# Side-chain requirements of a minibinder against a Rhizobium nucleotidyltransferase domain

A binder at this site must cover nonpolar surface while accommodating the acidic groups around it. The target is a nucleotidyltransferase domain-containing protein from Rhizobium, possibly represented here by a single domain, and the site combines helical surface, an exposed stretch of strand and nearby loops. All structures and outcomes below are computational predictions, with no experimental measurement behind them.

Target sequence: MSGLVAKELQRFADQILMAFLFGSMVDGNERPDSDVDLMIVGTLDVFALGESVERLQSTLGRQIDLNLHTPDEWRSLVTDRVIGKIMNGNRIMIALRGNDG

Starting binder, 72 residues: MSLRRRREIRKLLEKIKSKETAREILKEVYKKYGLPFPGKYRSPSMYHYALYKFLKKDYKAVKKVILRVLRR

In silico complex, binder last:
């Protein structure tokens, strides 16, 4: 799962601050057809990203519930209760070449 | 999706200048389909991405909602 997501998102590496999987899929509560919760923090063109998400959905056989924020928007959400719950939970980080520190 | 439709969608999204307007439009889209507005939209980027997806699925209906709200 995460390897396929990383492969598809690699083309956006310079535009993504961070990306990760979360929710039922990561918490072990997944059903075979559960939506894939994907967080992306970055500055991306919605058309190019939308095409990539559609390819991922076809490859995975599952719908992707995309949580998209810019870095500035993300900074404003640090105190959001729902975001806090996500950040305190299990997450699978998407490793993108050239995006590590 | 065709290059023409892509350009049409981009032009429509560019007319939406504020996050408050984007949220209002998205609420009206959900109302049109008889769905409760979900509480998951936490940023302007999520509103715009959602509108992009709705425009891809039902361009004519969603365009009418956008233009109706913009005329207010």
């Amino acid at each position: 799962m995460s390897g396929l997501v990383a492969k598809e998102l690699q083309r956006f590496a310079d535009q993504i601050l961070m990306a990760f999987l979360f929710g039922s899929m990561v918490d072990g509560n997944e059903r075979p057809d559960s939506d894939v919760d994907l967080m992306i923090v970055g500055t991306l063109d919605v058309f190019a990203l939308g095409e990539s998400v559609e390819r991922l959905q076809s490859t995975l056989g599952r719908q992707i519930d995309l949580n998209l924020h810019t870095p500035d928007e993300w900074r404003s959400l640090v105190t959001d209760r729902v975001i806090g719950k996500i950040m305190n939970g299990n997450r699978i980080m998407i490793a993108l070449r050239g995006n590590d520190g | 999706m065709s290059l023409r439709r892509r350009r049409e969608i981009r032009k429509l999204l560019e007319k939406i200048k504020s996050k408050e307007t984007a949220r209002e439009i998205l609420k009206e889209v959900y109302k049109k389909y008889g769905l409760p507005f979900p509480g998951k939209y936490r940023s302007p980027s999520m509103y715009h991405y959602a509108l992009y997806k709705f425009l891809k699925k039902d361009y004519k209906a969603v365009k009418k909602v956008i233009l109706r709200v913009l005329r207010r």

Helix 1 of the binder lies against target Phe47, while helix 3 and the preceding loop face target Val46, Gly50, Glu73 and the strand from Asp65 to His69. Each variant is made from and compared with the baseline, the best design up to that point. Mutations always refer to the binder.

## 1. Pro44→Leu

Pro44, at the start of helix 3, rests against target Glu73. Its replacement is predicted to be beneficial, and Leu44 enters the baseline. Leucine only grazes Glu73; binder Met46 gains contact with target Leu68, while binder Ser43 loses its hydrogen bond to Glu73. Removing the proline ring may let the helix settle differently against the strand.

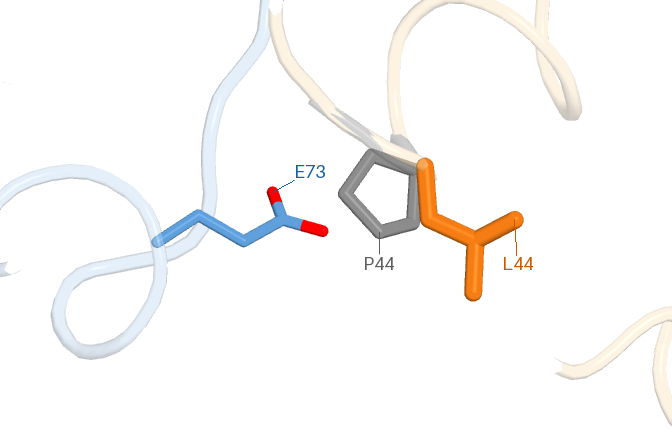
Pro44→Leu beside target Glu73, with the old side chain in gray, the new one in orange and target residues in blue. The close-ups each come from a single predicted structure, whose polar contacts are dashed; only those that persist from model to model count as bonds in the text.

## 2. Phe37→Tyr and Tyr49→Phe

Loop residue Phe37 has no persistent target contact, whereas Tyr49 in helix 3 touches target Val46 and Leu66. The pair is predicted to be beneficial, and both mutations are carried forward. Tyr37 remains off the interface. Phe49 additionally reaches target Leu49, Gly50 and Leu68, and binder Met46 forms a backbone-to-backbone hydrogen bond with Leu68. A ring without a hydroxyl plausibly suits this nonpolar patch better, although neither mutation is tested alone.

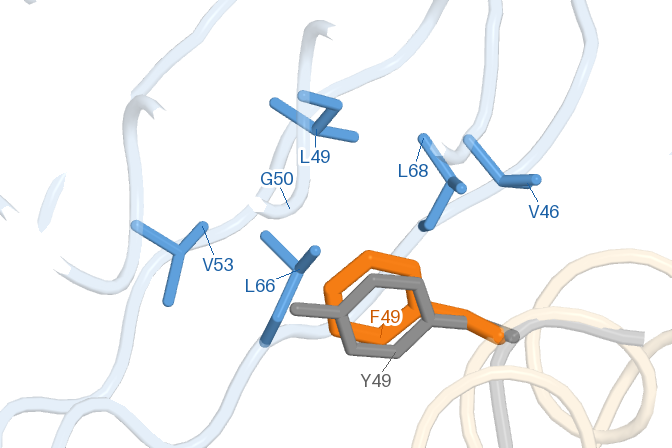
Tyr49→Phe among target Val46, Leu49, Gly50, Val53, Leu66 and Leu68.

## 3. Arg6→Leu

Arg6 in helix 1 lies against target Phe47 and forms a salt bridge with target Glu51. Leucine here is predicted to be strongly deleterious. It still touches Phe47 but cannot pair with Glu51, and contacts also lapse between binder Met1 and Phe47 and between binder Phe49 and target Leu49. Nonpolar contact alone appears insufficient at this position.

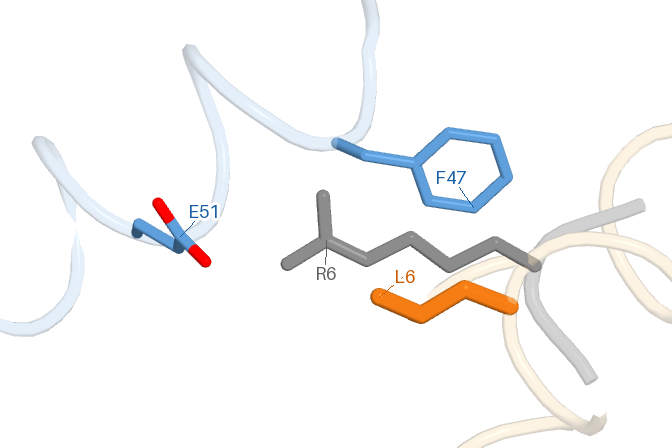
Arg6→Leu with target Phe47 and Glu51.

## 4. Arg6→Lys and Tyr52→Asn

Arg6 engages target Phe47 and Glu51, and Tyr52 in helix 3 covers target Val46, Phe47 and Gly50. The prediction for the double mutant is strongly deleterious. The binder shifts, neither new residue holds a stable contact, and the backbone bond from binder Met46 to target Leu68 disappears. Lysine keeps the charge without the flat guanidinium group, and asparagine removes an aromatic surface; either could be responsible.

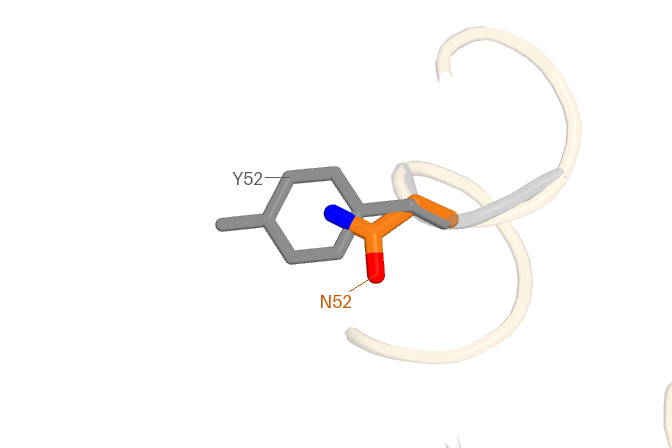
Tyr52→Asn, with the old binder superposed on the new pose and no target residue near enough to draw.

## 5. Leu44→Trp and Ser45→Gln

At the start of helix 3, Leu44 skims target Glu73. Ser45 touches target Leu68 and hydrogen-bonds to Glu73 through both backbone and side chain. Together the mutations are predicted to be strongly deleterious, and no binding mode is reliably placed. Both add bulk where the binder's backbone approaches the target, so crowding is a possible cause.

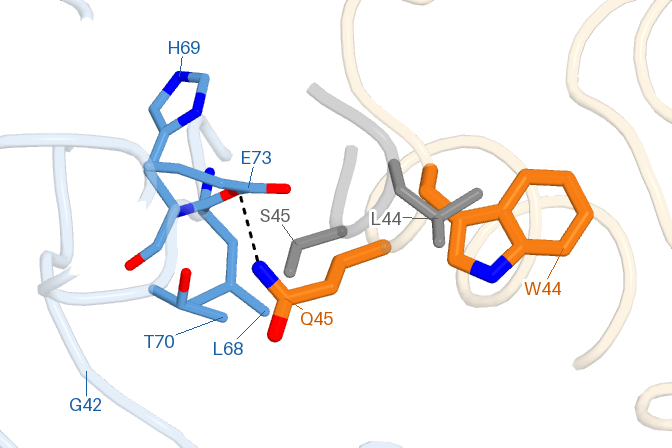
Leu44→Trp and Ser45→Gln near target Leu68, His69, Thr70 and Glu73.

## 6. Ile9→Val

Ile9 is among the helix 1 residues around target Phe47. Shortening it is predicted to be neutral, and the baseline keeps isoleucine. Valine preserves the Phe47 contact, suggesting that the extra carbon matters little. The backbone bond between binder Met46 and target Leu68 is lost without evident cost.

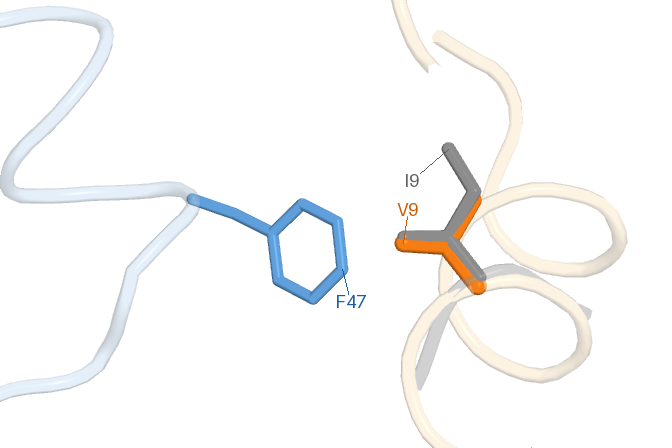
Ile9→Val beside target Phe47.

## 7. Phe49→Met

Binder Phe49 contacts target Val46, Leu49, Gly50, Leu66 and Leu68. Methionine is predicted to be strongly deleterious. It retains Val46, Leu49 and Leu66 but misses Gly50 and Leu68. Binder Tyr52 also leaves Gly50, and the Met46 backbone bond lapses. A flexible chain, though hydrophobic, probably fills this broad patch less well than a rigid ring.

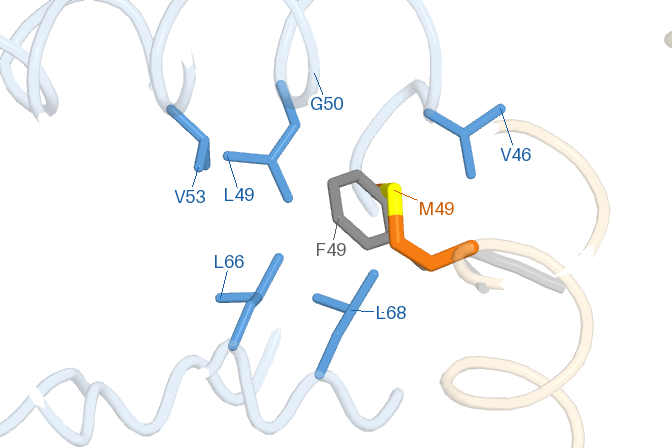
Phe49→Met among target Val46, Leu49, Gly50, Val53, Leu66 and Leu68.

## 8. Tyr52→Phe

Tyr52 lies over target Val46, Phe47 and Gly50. Removal of its hydroxyl is predicted to be neutral, so tyrosine stays. Phe52 loses Gly50 but keeps Val46 and Phe47, which suggests that the ring supplies most of this residue's contribution.

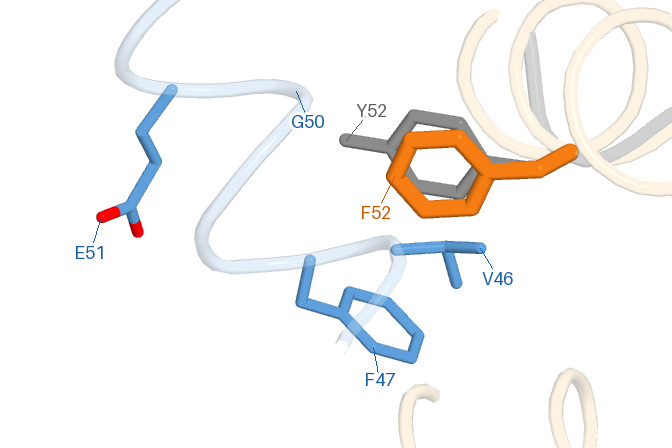
Tyr52→Phe with target Val46, Phe47, Gly50 and Glu51.

## 9. Met46→Leu and Phe49→Leu

Met46 in helix 3 runs along target Asn67, Leu68 and His69, with its backbone bonded to Leu68, and Phe49 fills the adjacent nonpolar patch. This combination is predicted to be strongly deleterious. The modelled complex is too uncertain to assign contacts. Branched leucines may match neither the reach of methionine nor the breadth of phenylalanine, but their effects cannot be separated here.

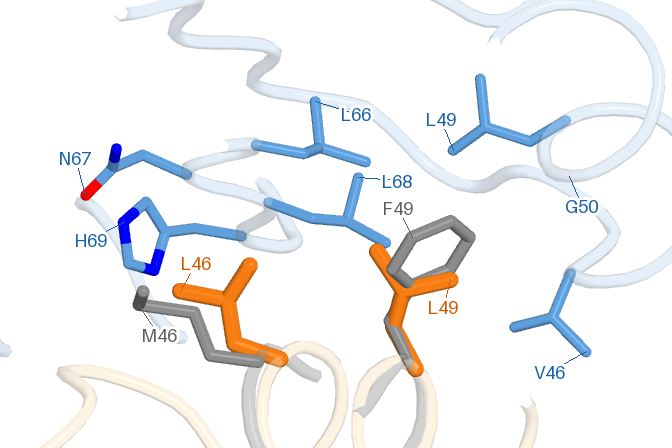
Met46→Leu and Phe49→Leu, superposed on the earlier pose, with target Val46, Leu49, Gly50 and Leu66 through His69.

## 10. Ile9→Gly and Lys40→Leu

Ile9 touches target Phe47, and loop residue Lys40 forms a salt bridge with target Asp65. The predicted effect is neutral, and neither mutation is retained. Gly9 scarcely reaches Phe47, Leu40 has no lasting partner, and both the Met46 backbone bond and the contact of binder Phe49 with target Leu49 are lost. New contacts may compensate: binder Leu13 meets Phe47, Met46 meets target Leu66, and Lys56 leans against target Glu54.

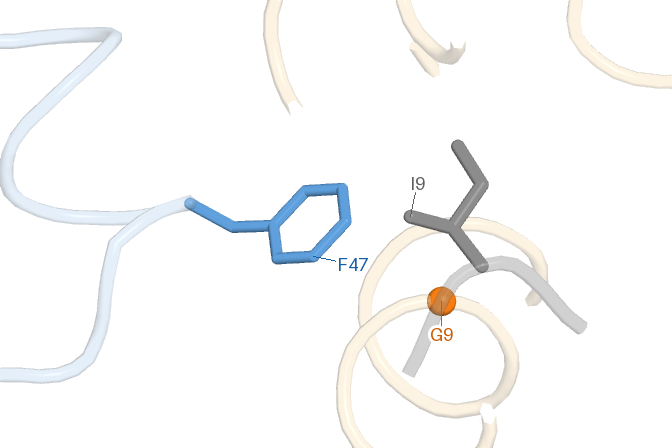
Ile9→Gly beside target Phe47.

## 11. Arg42→Glu

Loop residue Arg42, paired with target Asp80 in the starting design, rests against target Leu77 and Val82 in the baseline. Charge reversal is predicted to be deleterious. Glu42 keeps only the Leu77 contact and sits near Asp80, and the Met46 backbone bond is lost. Repulsion between carboxylates and reduced nonpolar contact are likely contributors.

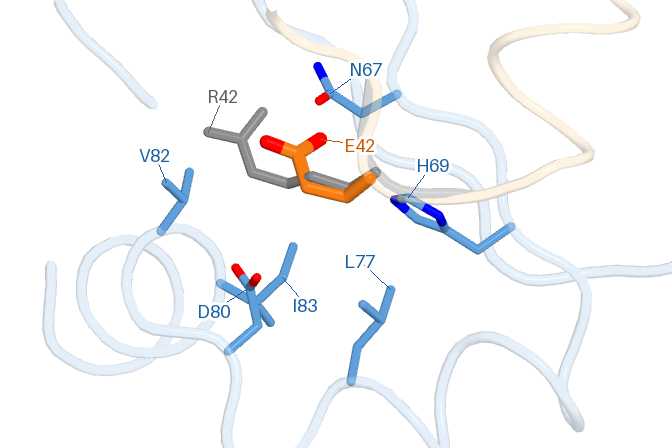
Arg42→Glu near target His69, Leu77, Asp80, Val82 and Ile83.

## 12. Ser43→Asp and Lys56→Arg

Ser43, just before helix 3, hydrogen-bonds to target His69 and the backbone of Leu68, and touches Glu73. Lys56, further along that helix, pairs with target Glu54. The variant is predicted to be strongly deleterious and yields no dependable pose. Arginine conserves charge, whereas aspartate would bring negative charge toward Glu73 and a backbone carbonyl. Asp43 is therefore the likelier cause, though it is not isolated.

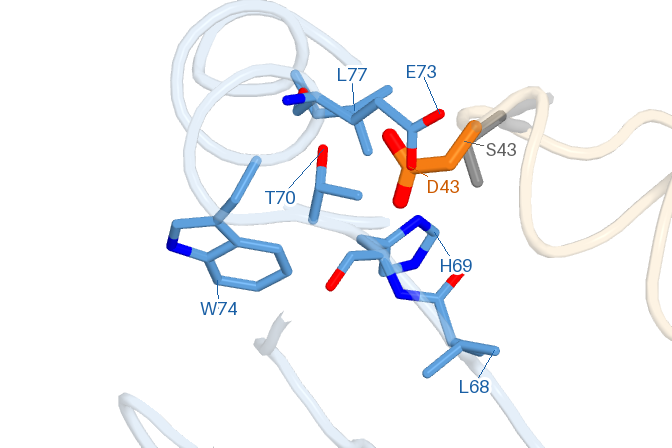
Ser43→Asp, superposed on the earlier pose, near target Leu68, His69, Thr70 and Glu73.

## 13. Met46→Asn

Binder Met46 spans target Asn67, Leu68 and His69. Asparagine in its place is predicted to be deleterious. The backbone bond to Leu68 survives, but packing is reduced to His69. The shorter side chain probably covers too little of the strand, and the backbone bond alone does not appear to make up for it.

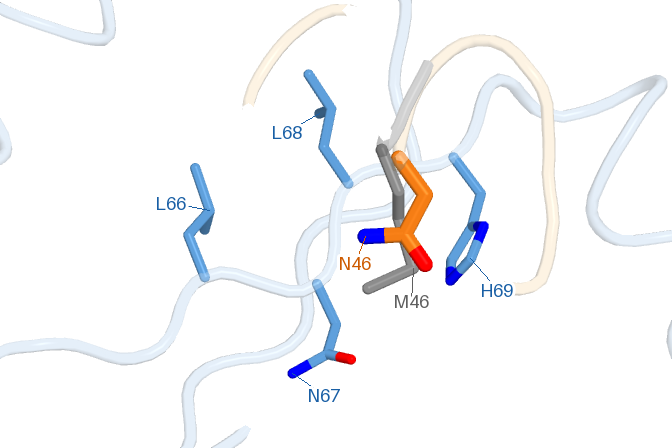
Met46→Asn along target Leu66, Asn67, Leu68 and His69.

## 14. Met1→Val and Met46→His

The N-terminal Met1 touches target Phe47, while Met46 lies along the target strand. These mutations are predicted to be neutral together, leaving the baseline unchanged. Val1 makes no consistent contact. His46 keeps the backbone bond to Leu68 and reaches both Asn67 and His69. Comparison with asparagine suggests that position 46 accepts polarity if the side chain covers enough surface.

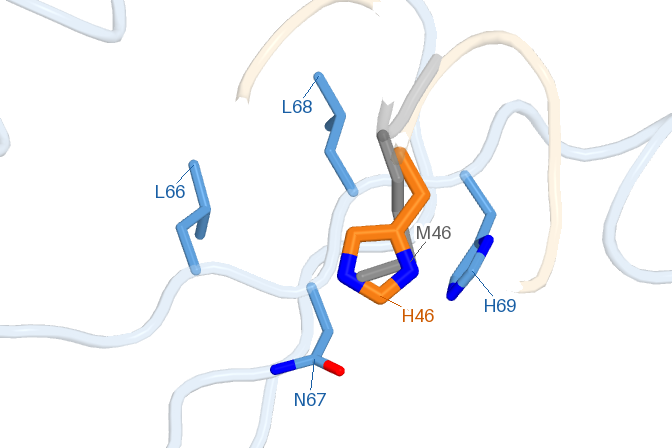
Met46→His along target Leu66, Asn67, Leu68 and His69.

## 15. Arg10→Phe

Arg10 in helix 1 forms a salt bridge with target Asp45 and lies against target Phe47. The aromatic replacement is predicted to be strongly deleterious, with no trustworthy placement of the binder. A phenyl ring could in principle meet Phe47 but offers Asp45 no countercharge, suggesting that the salt bridge helps locate helix 1.

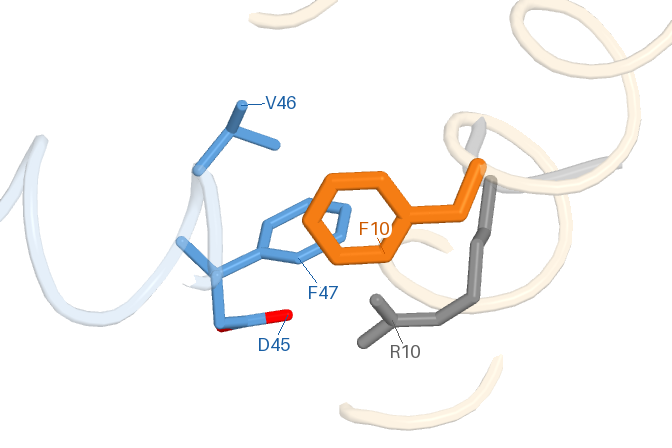
Arg10→Phe, superposed on the earlier pose, with target Asp45, Val46 and Phe47.

## 16. Arg10→His and Leu13→Glu

Arg10 engages target Asp45 and Phe47, and Leu13, a helical turn away, brushes target Val46. A strongly deleterious effect is predicted, and the binder's position is again unresolved. Histidine is shorter than arginine and mostly uncharged at neutral pH, while glutamate would put a carboxylate near nonpolar Val46 and acidic Asp45. Either could disturb the site.

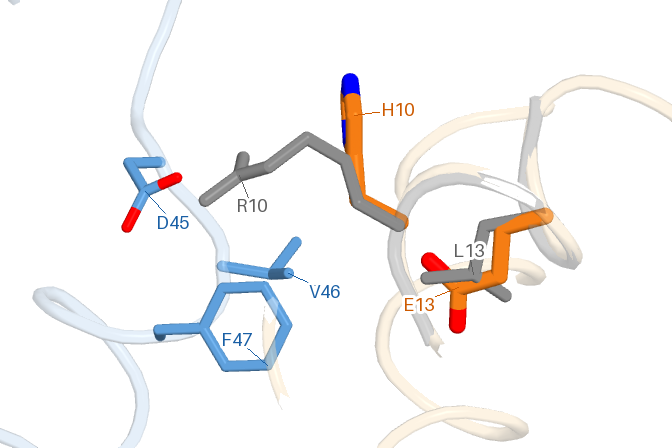
Arg10→His and Leu13→Glu, superposed on the earlier pose, with target Asp45, Val46 and Phe47.

## 17. Met1→Glu and Phe49→Leu

Met1 touches target Phe47, and Phe49 occupies the patch between the target's helix and strand. The pair is predicted to be strongly deleterious. Glu1 still meets Phe47, but binder Leu49 reaches only target Leu66. Binder Ser43 and Met46 lose their hydrogen bonds to the Leu68 backbone, and Tyr52 leaves Gly50. Loss of the ring is the probable cause, consistent with methionine at position 49, although Glu1 may contribute.

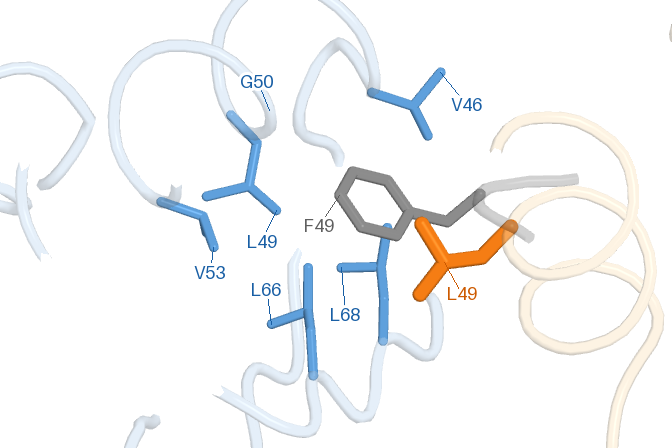
Phe49→Leu among target Val46, Leu49, Gly50, Val53, Leu66 and Leu68.

## 18. Ser45→Ile and Tyr52→Asp

Ser45 touches target Leu68 and hydrogen-bonds to Glu73, while Tyr52 covers target Val46, Phe47 and Gly50. Changing both is predicted to be strongly deleterious, and no credible pose emerges. Isoleucine replaces a hydroxyl with branched bulk, and aspartate exchanges a ring for a charge over nonpolar surface. Each is a plausible liability.

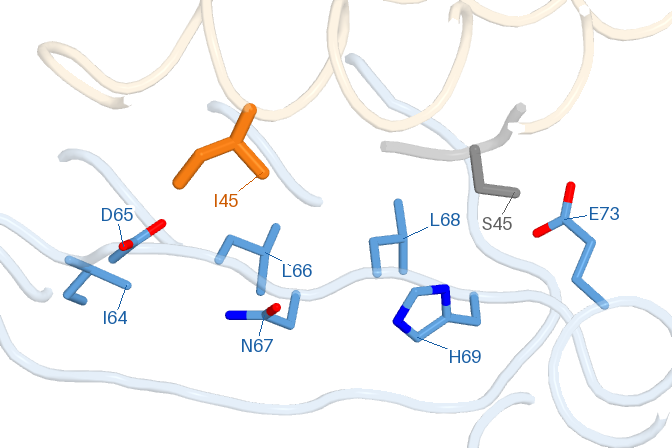
Ser45→Ile, superposed on the earlier pose, with target Ile64 through His69 and Glu73.

## 19. Ser45→Asn

Here only Ser45, the partner of target Leu68 and Glu73, is mutated. Asparagine is predicted to be strongly deleterious, leaving the binding mode undetermined. Because an amide can also donate hydrogen bonds, polarity alone seems insufficient. Together with the glutamine and isoleucine variants, this points to a need for serine's small size and hydroxyl geometry.

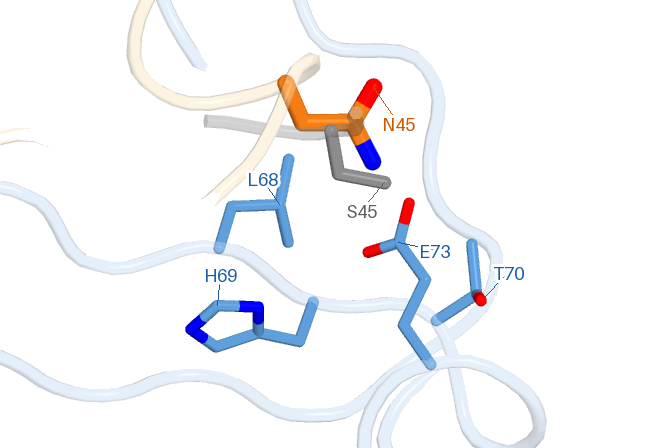
Ser45→Asn near target Leu68, His69, Thr70 and Glu73.

## Best design and preferences of the target

The best design is variant 2, carrying Phe37→Tyr, Pro44→Leu and Tyr49→Phe. It is predicted to be far better than the starting binder, with a confidently modelled interface.

Final sequence: MSLRRRREIRKLLEKIKSKETAREILKEVYKKYGLPYPGKYRSLSMYHFALYKFLKKDYKAVKKVILRVLRR

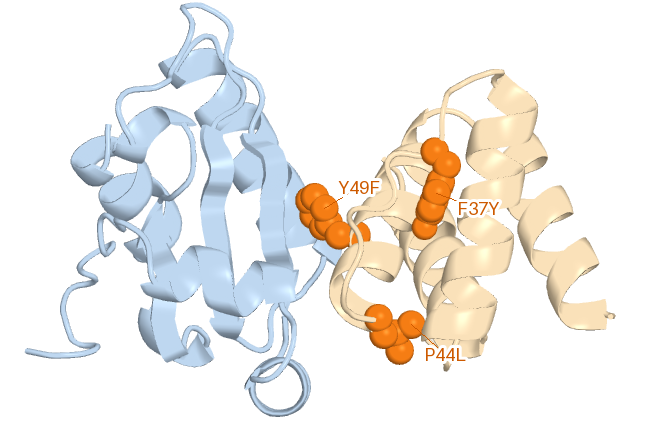
The final complex, with the target in pale blue, the binder in pale orange and side chains that differ from the start as orange spheres.

The predictions favor an aromatic center on helix 3: phenylalanine at binder position 49, facing target Val46, Leu49, Gly50, Leu66 and Leu68, and tyrosine or phenylalanine at 52, over Val46 and Phe47. Beside these, they favor serines at 43 and 45 to hydrogen-bond with the target strand and Glu73, although only Ser45 is tested alone. Leucine is preferred to proline at 44, and methionine or histidine at 46 provides coverage of the strand. On helix 1, arginines at 6 and 10 are favored, each combining contact with target Phe47 and a salt bridge, to Glu51 and Asp45 respectively. Binder positions 1, 9 and 40 appear more tolerant.

The predictions argue against nonaromatic residues at 49, larger residues at 45, asparagine at 46, hydrophobic replacements for the helix 1 arginines, and negative charge at 42, near target Asp80. From paired mutations only, they also caution against acidic residues at 13 and 43 and small polar residues at 52.